Designing a minibinder against a VapC45 PIN-like domain

The site on this target posed a problem of mixed chemistry. Its helices presented small nonpolar side chains, largely alanine and valine, interspersed with asparagine, glutamine and glutamate, and bordered by a proline-containing loop. A binder had to cover the nonpolar surface while accommodating polar groups that are costly to strip of water. The target was the VapC45 PIN-like domain-containing protein of a candidate division KSB1 bacterium, possibly just one domain of it, and the binder was a 73-residue miniprotein. All structures and effects on binding described here were inferred by computation, not measured.

Target sequence: MKKDLPHEPPPVFFVDRDLDGNVFTAILQNAGIRIERHQAHFVHDIPDYEWIAEAGKRSWYVLTHDKMIRHRMQELNAVKENNVGMFILVGKASHAELASVFAAMIQKVDRFIRKNDRPFIAKIYRPAPSQKDKLKASGQIMMWKSFREEQ

Starting binder: HEEDEEEEDEEEFLRVFIRIYRRLVRNLARAMRRSREGGSKAAERRARELAEAMRELLKVIIRRIRRIARRRQ

A model of the two together, with the target as the first chain:
């Protein structure tokens, strides 16, 4: 119990079809973030629950802009059953801004991943420039649902 | 001071975006060299993708600079 453990493999982030564009992926790759692209692995019309299951098998984290996934029971079950960690990038913005914010927050994301066991769904908020009360941390990662596994 | 912390956060994000932009510039230059030297279609596509990402990120950077300038007035 008192030995320091070896490093964990770096996380890989799967970019779903809502974010899977040249601008978003180029910015993340250029920042040294390990990604997998929806179009590299799946036909466009694959059901969401199917690629979510595959992401779980591959131990990929998921990046999506689709906040409605929280209201679709089949996708929620797929996240839970396949041990997926999912991040929803919240708010209307260009792909360039969404990618740049995620890259700027990667240290916070890594810390979140270390502190929170999969399966989960979390939301990533951009800093609100004019909001005072919750502006101590630029950008926020908020747990939306932890499906916590008992051990 | 709360206003100082908010301004520092905005400037920190801007510094990160500029750092990302500078890396995009370096990688674009590398892709363009490979395209000229080997005539690689992959290097050409890479250069086009990096140039597109640079243009879009520059718009983000400019908007943030303008926002910071407005707050200081």
């Amino acid at each position: 119990m008192k030995k320091d453990l070896p490093h964990e493999p770096p996380p890989v982030f799967f970019v779903d079809r809502d974010l899977d564009g040249n601008v978003f992926t180029a910015i993340l790759q250029n920042a040294g973030i390990r990604i997998e692209r929806h179009q590299a692995h799946f036909v466009h019309d694959i059901p969401d629950y199917e690629w979510i299951a595959e992401a779980g098998k591959r131990s990929w984290y998921v990046l999506t802009h689709d906040k409605m996934i929280r209201h679709r029971m089949q996708e929620l079950n797929a996240v839970k059953e396949n041990n997926v960690g999912m991040f929803i990038l919240v708010g209307k913005a260009s792909h360039a801004e969404l990618a740049s914010v995620f890259a700027a927050m990667i240290q916070k994301v890594d810390r979140f991943i270390r502190k929170n066991d999969r399966p989960f769904i979390a939301k990533i908020y951009r800093p609100a420039p004019s909001q005072k009360d919750k502006l101590k941390a630029s950008g926020q990662i908020m747990m939306w649902k932890s499906f916590r596994e008992e051990q | 001071h709360e206003e100082d912390e908010e301004e520092e956060d905005e400037e920190e994000f801007l510094r990160v975006f500029i750092r990302i932009y500078r890396r995009l510039v370096r990688n674009l230059a590398r892709a363009m060299r490979r395209s000229r030297e080997g005539g690689s279609k992959a290097a050409e596509r890479r250069a086009r993708e990096l140039a597109e990402a640079m243009r879009e990120l520059l718009k983000v950077i400019i908007r943030r600079i303008r926002r910071i300038a407005r707050r200081r007035q």

In the starting model, the binder's first helix set Phe13, Val16 and Phe17 against a target patch made of Ser100, Val101, Ala104, Met105 and Pro127, then ran past the target's Asn30. Its second helix lay along the target's Asn22, Val23, Ala96, Glu97 and Pro129. A script chose the changes, all in the binder, and each variant was compared with the template, meaning the best design up to that point.

R23L replaced a first-helix arginine that lay against the target's Asn30 and hydrogen-bonded to its backbone. The change was predicted to be neutral. Leucine only grazed Asn30, and a backbone hydrogen bond between the binder's Ile20 and Asn30 also disappeared, which suggested that neither bond was essential.

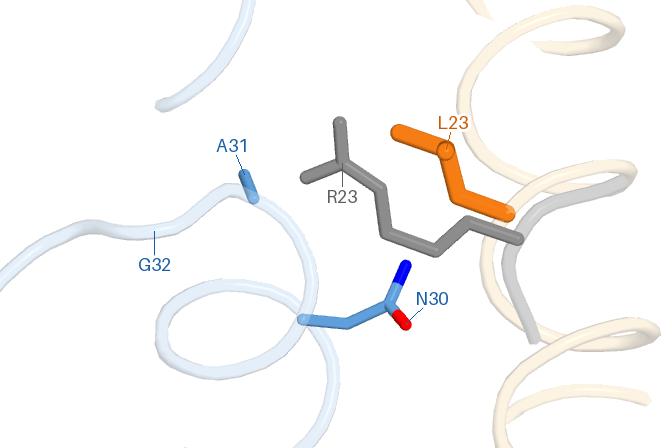
R23L beside target Asn30, Ala31 and Gly32, with the old side chain in gray, the new one in orange and the target's residues in blue. Each close-up shows one of several predicted models, with close polar atoms joined by dashes; some don't hold up in repeat predictions, and the text doesn't count them.

E6D shortened a glutamate in the binder's N-terminal loop that brushed the target's Pro129, Ser130 and Gln131. The variant scored level with the template. Aspartate kept the charge but made no lasting contact, so those glancing touches probably contributed little.

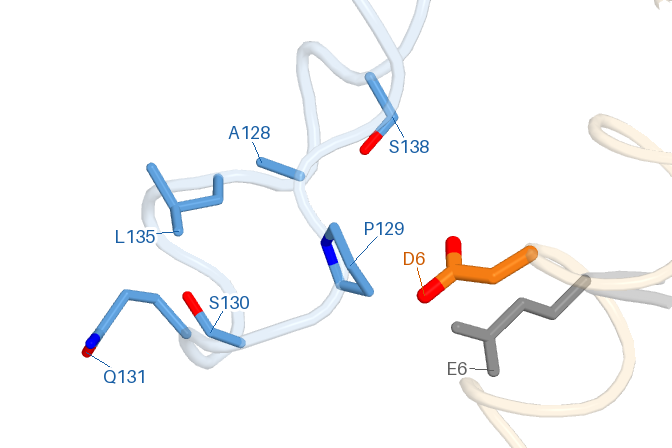
E6D near target Ala128, Pro129, Ser130, Gln131, Leu135 and Ser138.

R23W put tryptophan in place of the arginine bonded to the backbone of the target's Asn30. The calculation strongly disfavored it. No reliable bound arrangement emerged, leaving no contacts to interpret. A large, rigid indole may have been hard to fit where a flexible chain could bend aside.

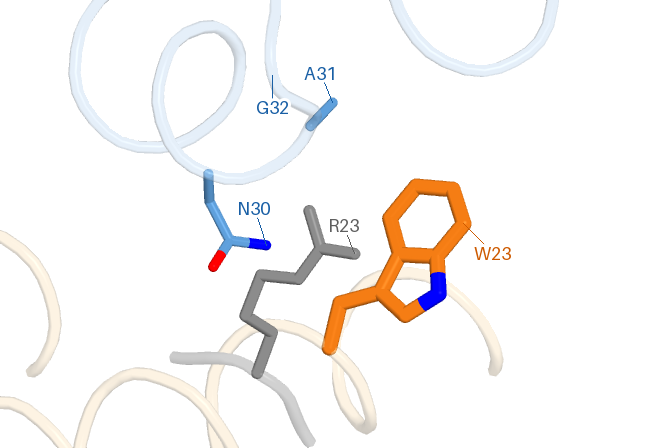
R23W with target Asn30, Ala31 and Gly32.

R63F exchanged a second-helix arginine that made only slight contact with the target's Glu97. Predicted binding was essentially unchanged. The phenyl ring found no stable partner, although the binder's Ala53 now rested against the target's Val23. A nonpolar ring apparently had little to offer beside a carboxylate.

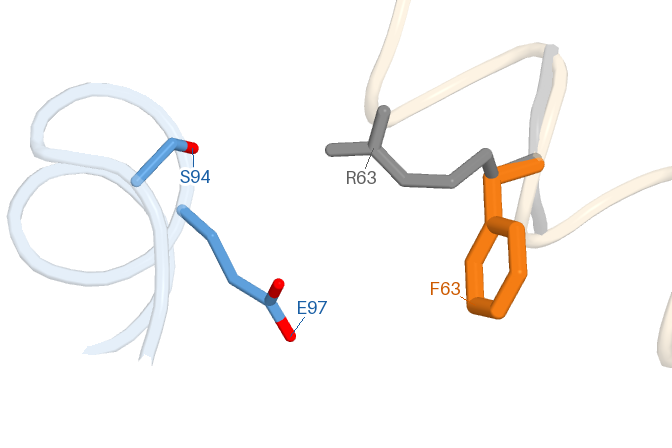
R63F near target Ser94 and Glu97.

L57I altered a second-helix leucine that lightly touched the target's Ile27, Ala96 and Ser100. This variant was predicted to bind more weakly. Isoleucine still grazed Ala96 and Ser100 but no longer reached Ile27, and the binder's Ile20 lost its backbone hydrogen bond to Asn30. That bond had been dispensable in R23L, so a likelier cause was that branching next to the backbone suited this helical position less well.

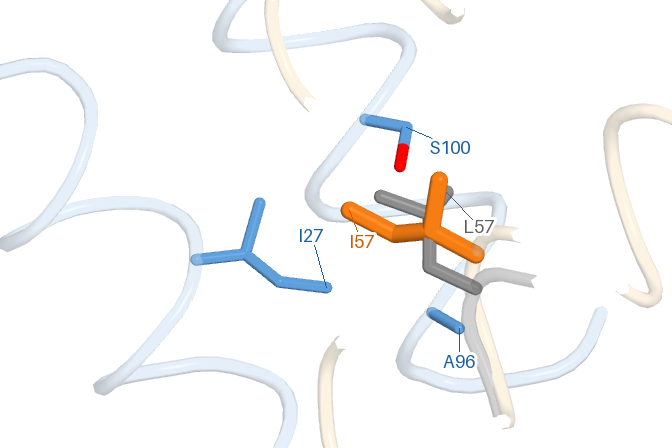
L57I among target Ile27, Ala96 and Ser100.

E52I substituted isoleucine for a second-helix glutamate lying against the target's Val23. The calculation showed no real preference. Isoleucine made only faint contact with Val23, while the binder's Ile20 gained packing on the target's Ala31 and gave up its backbone bond to Asn30. A more hydrophobic side chain had evidently not made a closer fit to the valine.

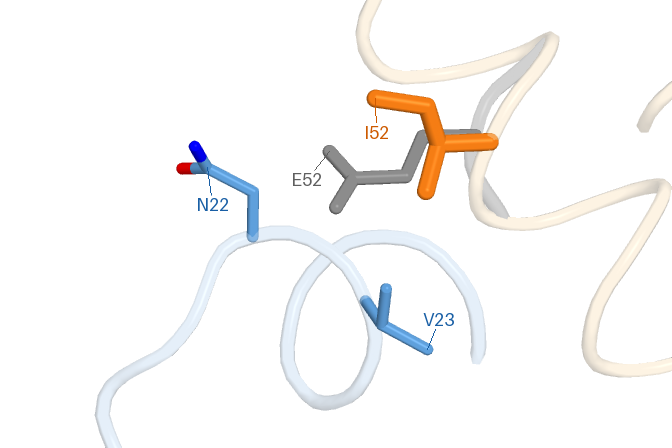
E52I beside target Asn22 and Val23.

L24T replaced a first-helix leucine that pressed against the target's Asn30. It was predicted to boost binding greatly, and the variant became the template. Threonine hydrogen-bonded to Asn30, and the binder's Ile20 traded its backbone bond for packing against the target's Ile27, Asn30 and Ala31. Leucine could cover an amide but could not pair with it. The smaller, hydroxyl-bearing residue probably supplied that partner while leaving room for Ile20 to settle in.

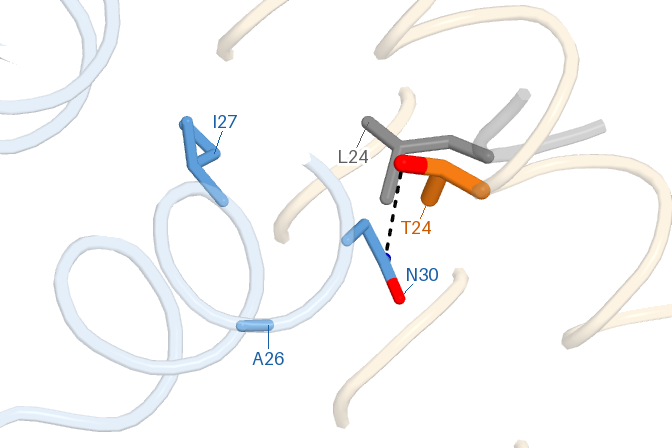
L24T with target Ala26, Ile27 and Asn30.

I20V, made on the L24T template, trimmed the isoleucine that now sat against the target's Ile27, Asn30 and Ala31. The variant scored far below the template. Valine held on to Ile27 alone, and new packing between the binder's Leu57 and Ile27 did not compensate. Since the two side chains differ by just a methylene group, the result suggested that reach mattered a great deal here.

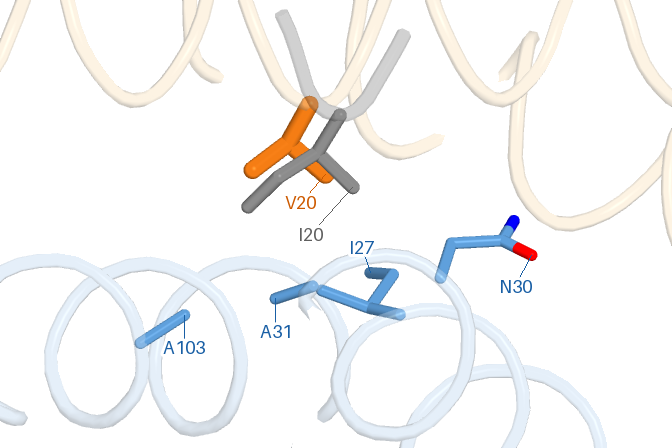
I20V among target Ile27, Asn30, Ala31 and Ala103.

R23N shortened the binder's Arg23, which in this template leaned on the target's Asn30 without a hydrogen bond. The change was predicted to be strongly deleterious. Yet asparagine kept the packing and added a hydrogen bond to the Asn30 backbone, so the contacts did not explain the result.

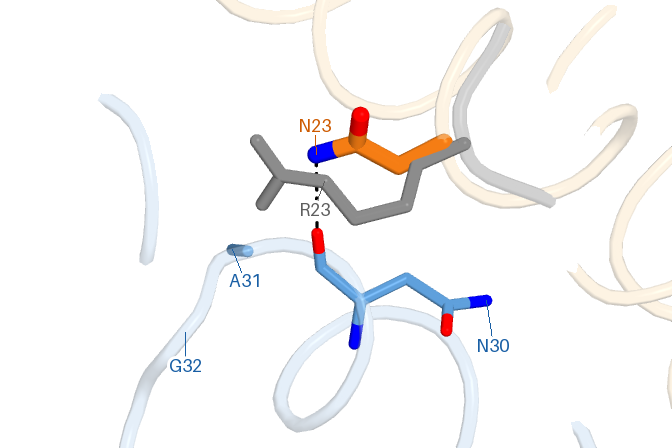
R23N beside target Asn30, Ala31 and Gly32.

R64Y replaced a second-helix arginine that had formed a salt bridge with the target's Glu97 in the starting model but had no persistent contact in the L24T template. The calculation favored the change, and the template became L24T+R64Y. Tyrosine hydrogen-bonded to Glu97, while the binder's Glu6 lost a contact with the target's Ala137. The stiffer phenolic side chain may have presented a donor to the carboxylate more consistently than the mobile arginine had.

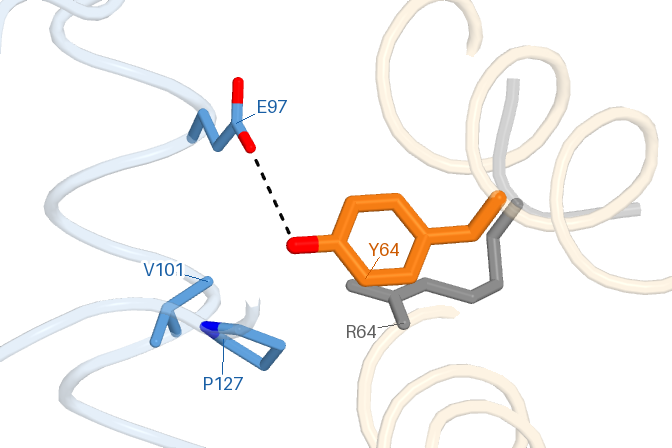
R64Y with target Glu97, Val101 and Pro127.

E49I changed a second-helix glutamate that rested on the target's Asn22. Its predicted effect was neutral. Isoleucine packed on Asn22 as well, suggesting that this contact did not need a charge. Hydrogen bonds from the binder's Arg46 to the target's Gln29, and from its Arg67 to the backbone of the target's Ala128, were lost with no evident net cost.

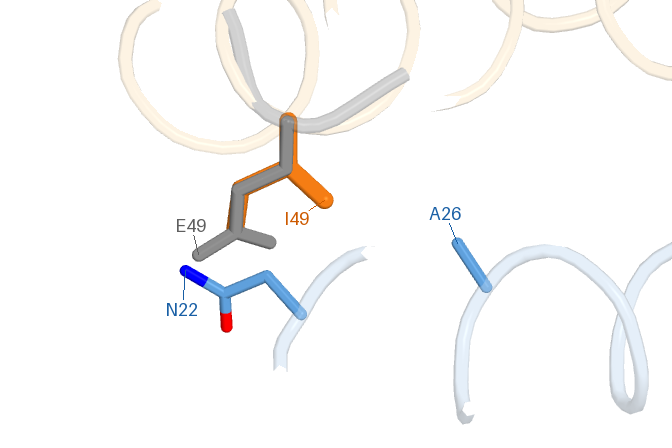
E49I near target Asn22 and Ala26.

E52A cut the glutamate lying on the target's Val23 back to a methyl group. The variant was predicted to bind about as tightly as the template. Alanine scarcely reached Val23, so the packing supplied by glutamate seemed to be worth little.

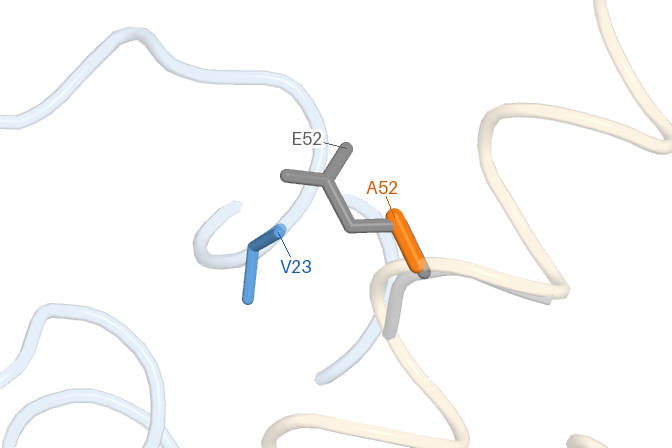
E52A beside target Val23.

R23N was then made on the L24T+R64Y template, where the binder's Arg23 still lay against the target's Asn30. This time it scored on a par with the template. Asparagine packed on Asn30 and bonded to its backbone just as before, so the contacts did not account for the different outcomes. Tyr64 may have made the complex more tolerant, or the calculation may have been variable for this change.

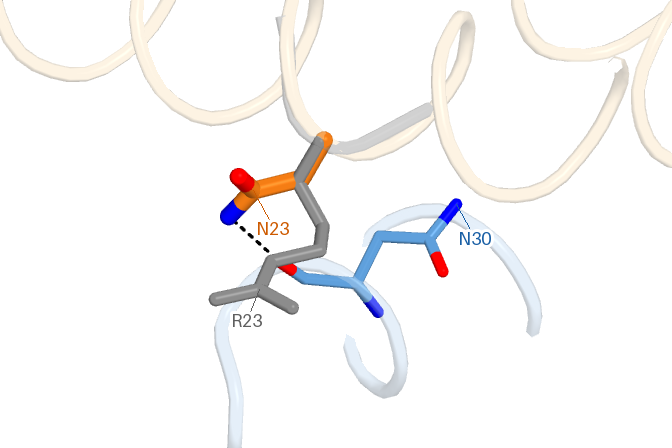
R23N next to target Asn30 in the L24T+R64Y background.

H1S replaced the binder's N-terminal histidine, which had no lasting contact with the target. The calculation neither favored nor disfavored it. Serine also stayed clear of the target, as might be expected of a loose chain end.

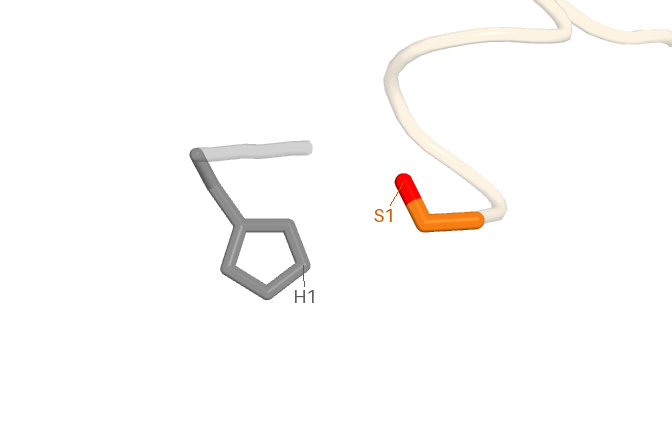
H1S, with the old binder laid onto the new pose and no target residue close enough to be drawn.

E52H put an imidazole in place of the glutamate touching the target's Val23. This was predicted to leave binding much as it was. Histidine maintained the packing. With glutamate, isoleucine, alanine and histidine all tolerated, position 52 appeared indifferent to both size and charge across that range.

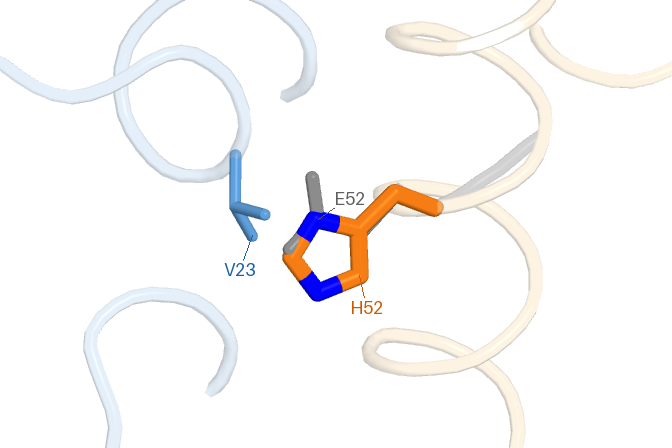
E52H against target Val23.

L50N exchanged a second-helix leucine that skimmed the target's Ala26 and Asn30. The variant scored about even with the template. Asparagine formed a hydrogen bond to Asn30, but the binder's Ile20 stopped packing on that residue, and the bonds from Arg46 to the target's Gln29 and from Arg67 to the target's Ala128 backbone were lost. Gains and losses may have canceled, or Asn30 may already have been well served by the binder's Thr24 and Asn27.

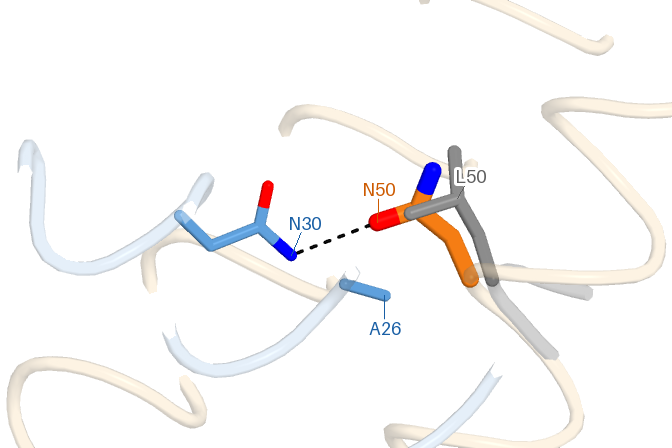
L50N beside target Ala26 and Asn30.

R23E reversed the charge of the arginine resting on the target's Asn30. The change was predicted to be neutral. Glutamate packed on Asn30 in its turn, and the binder's Glu6 regained contact with the target's Ala137. A positive charge at position 23 seemed unnecessary in this template.

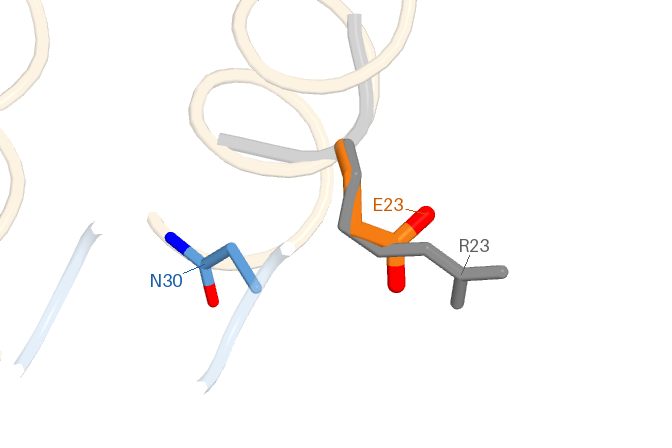
R23E next to target Asn30.

The best design overall was L24T+R64Y. It scored far above the starting binder, and its interface was predicted with confidence.

Final binder: HEEDEEEEDEEEFLRVFIRIYRRTVRNLARAMRRSREGGSKAAERRARELAEAMRELLKVIIRYIRRIARRRQ

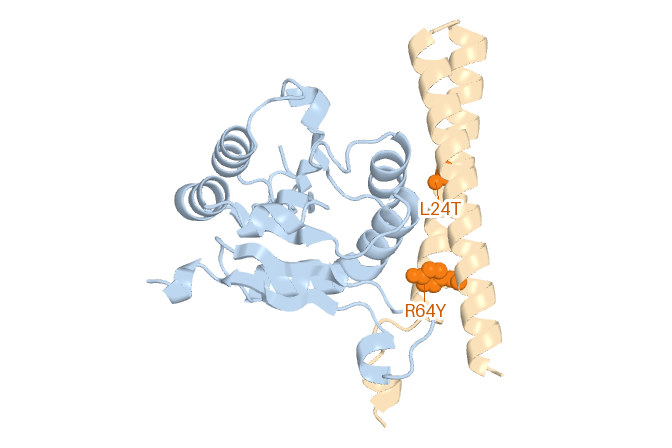
The whole final complex, with the target in pale blue, the binder in pale orange and the side chains that differ from the start as orange spheres.

The predictions favored a binder that combined close nonpolar packing with well-placed hydrogen bonds. Near the target's Asn30, they preferred a small hydroxyl-bearing threonine to leucine at binder position 24, with the binder's Asn27 also bonding to that residue. Position 20 called for the full length of isoleucine to reach Asn30 and Ala31. At the target's Glu97, tyrosine was the preferred donor from position 64, and the binder's Arg63 formed a salt bridge there in the final model, though it had been replaceable in the starting design. The binder's Phe13, Val16 and Phe17 covered the largely nonpolar patch around the target's Val101 and Ala104, and Val60 lay on Ala96 and Glu97, but these were never varied, so their importance rested on the modelled contacts alone.

The calculations argued against valine at position 20, isoleucine in place of leucine at 57 and bulky tryptophan at 23, and they left asparagine at 23 doubtful. Positions 1, 6, 49, 50 and 52 tolerated the changes tried without gaining from them. Neither added hydrophobicity nor an extra hydrogen bond was enough in itself to improve predicted binding. What the predictions favored was a suitably sized partner for each of the target's Asn30 and Glu97, with the neighboring nonpolar packing preserved.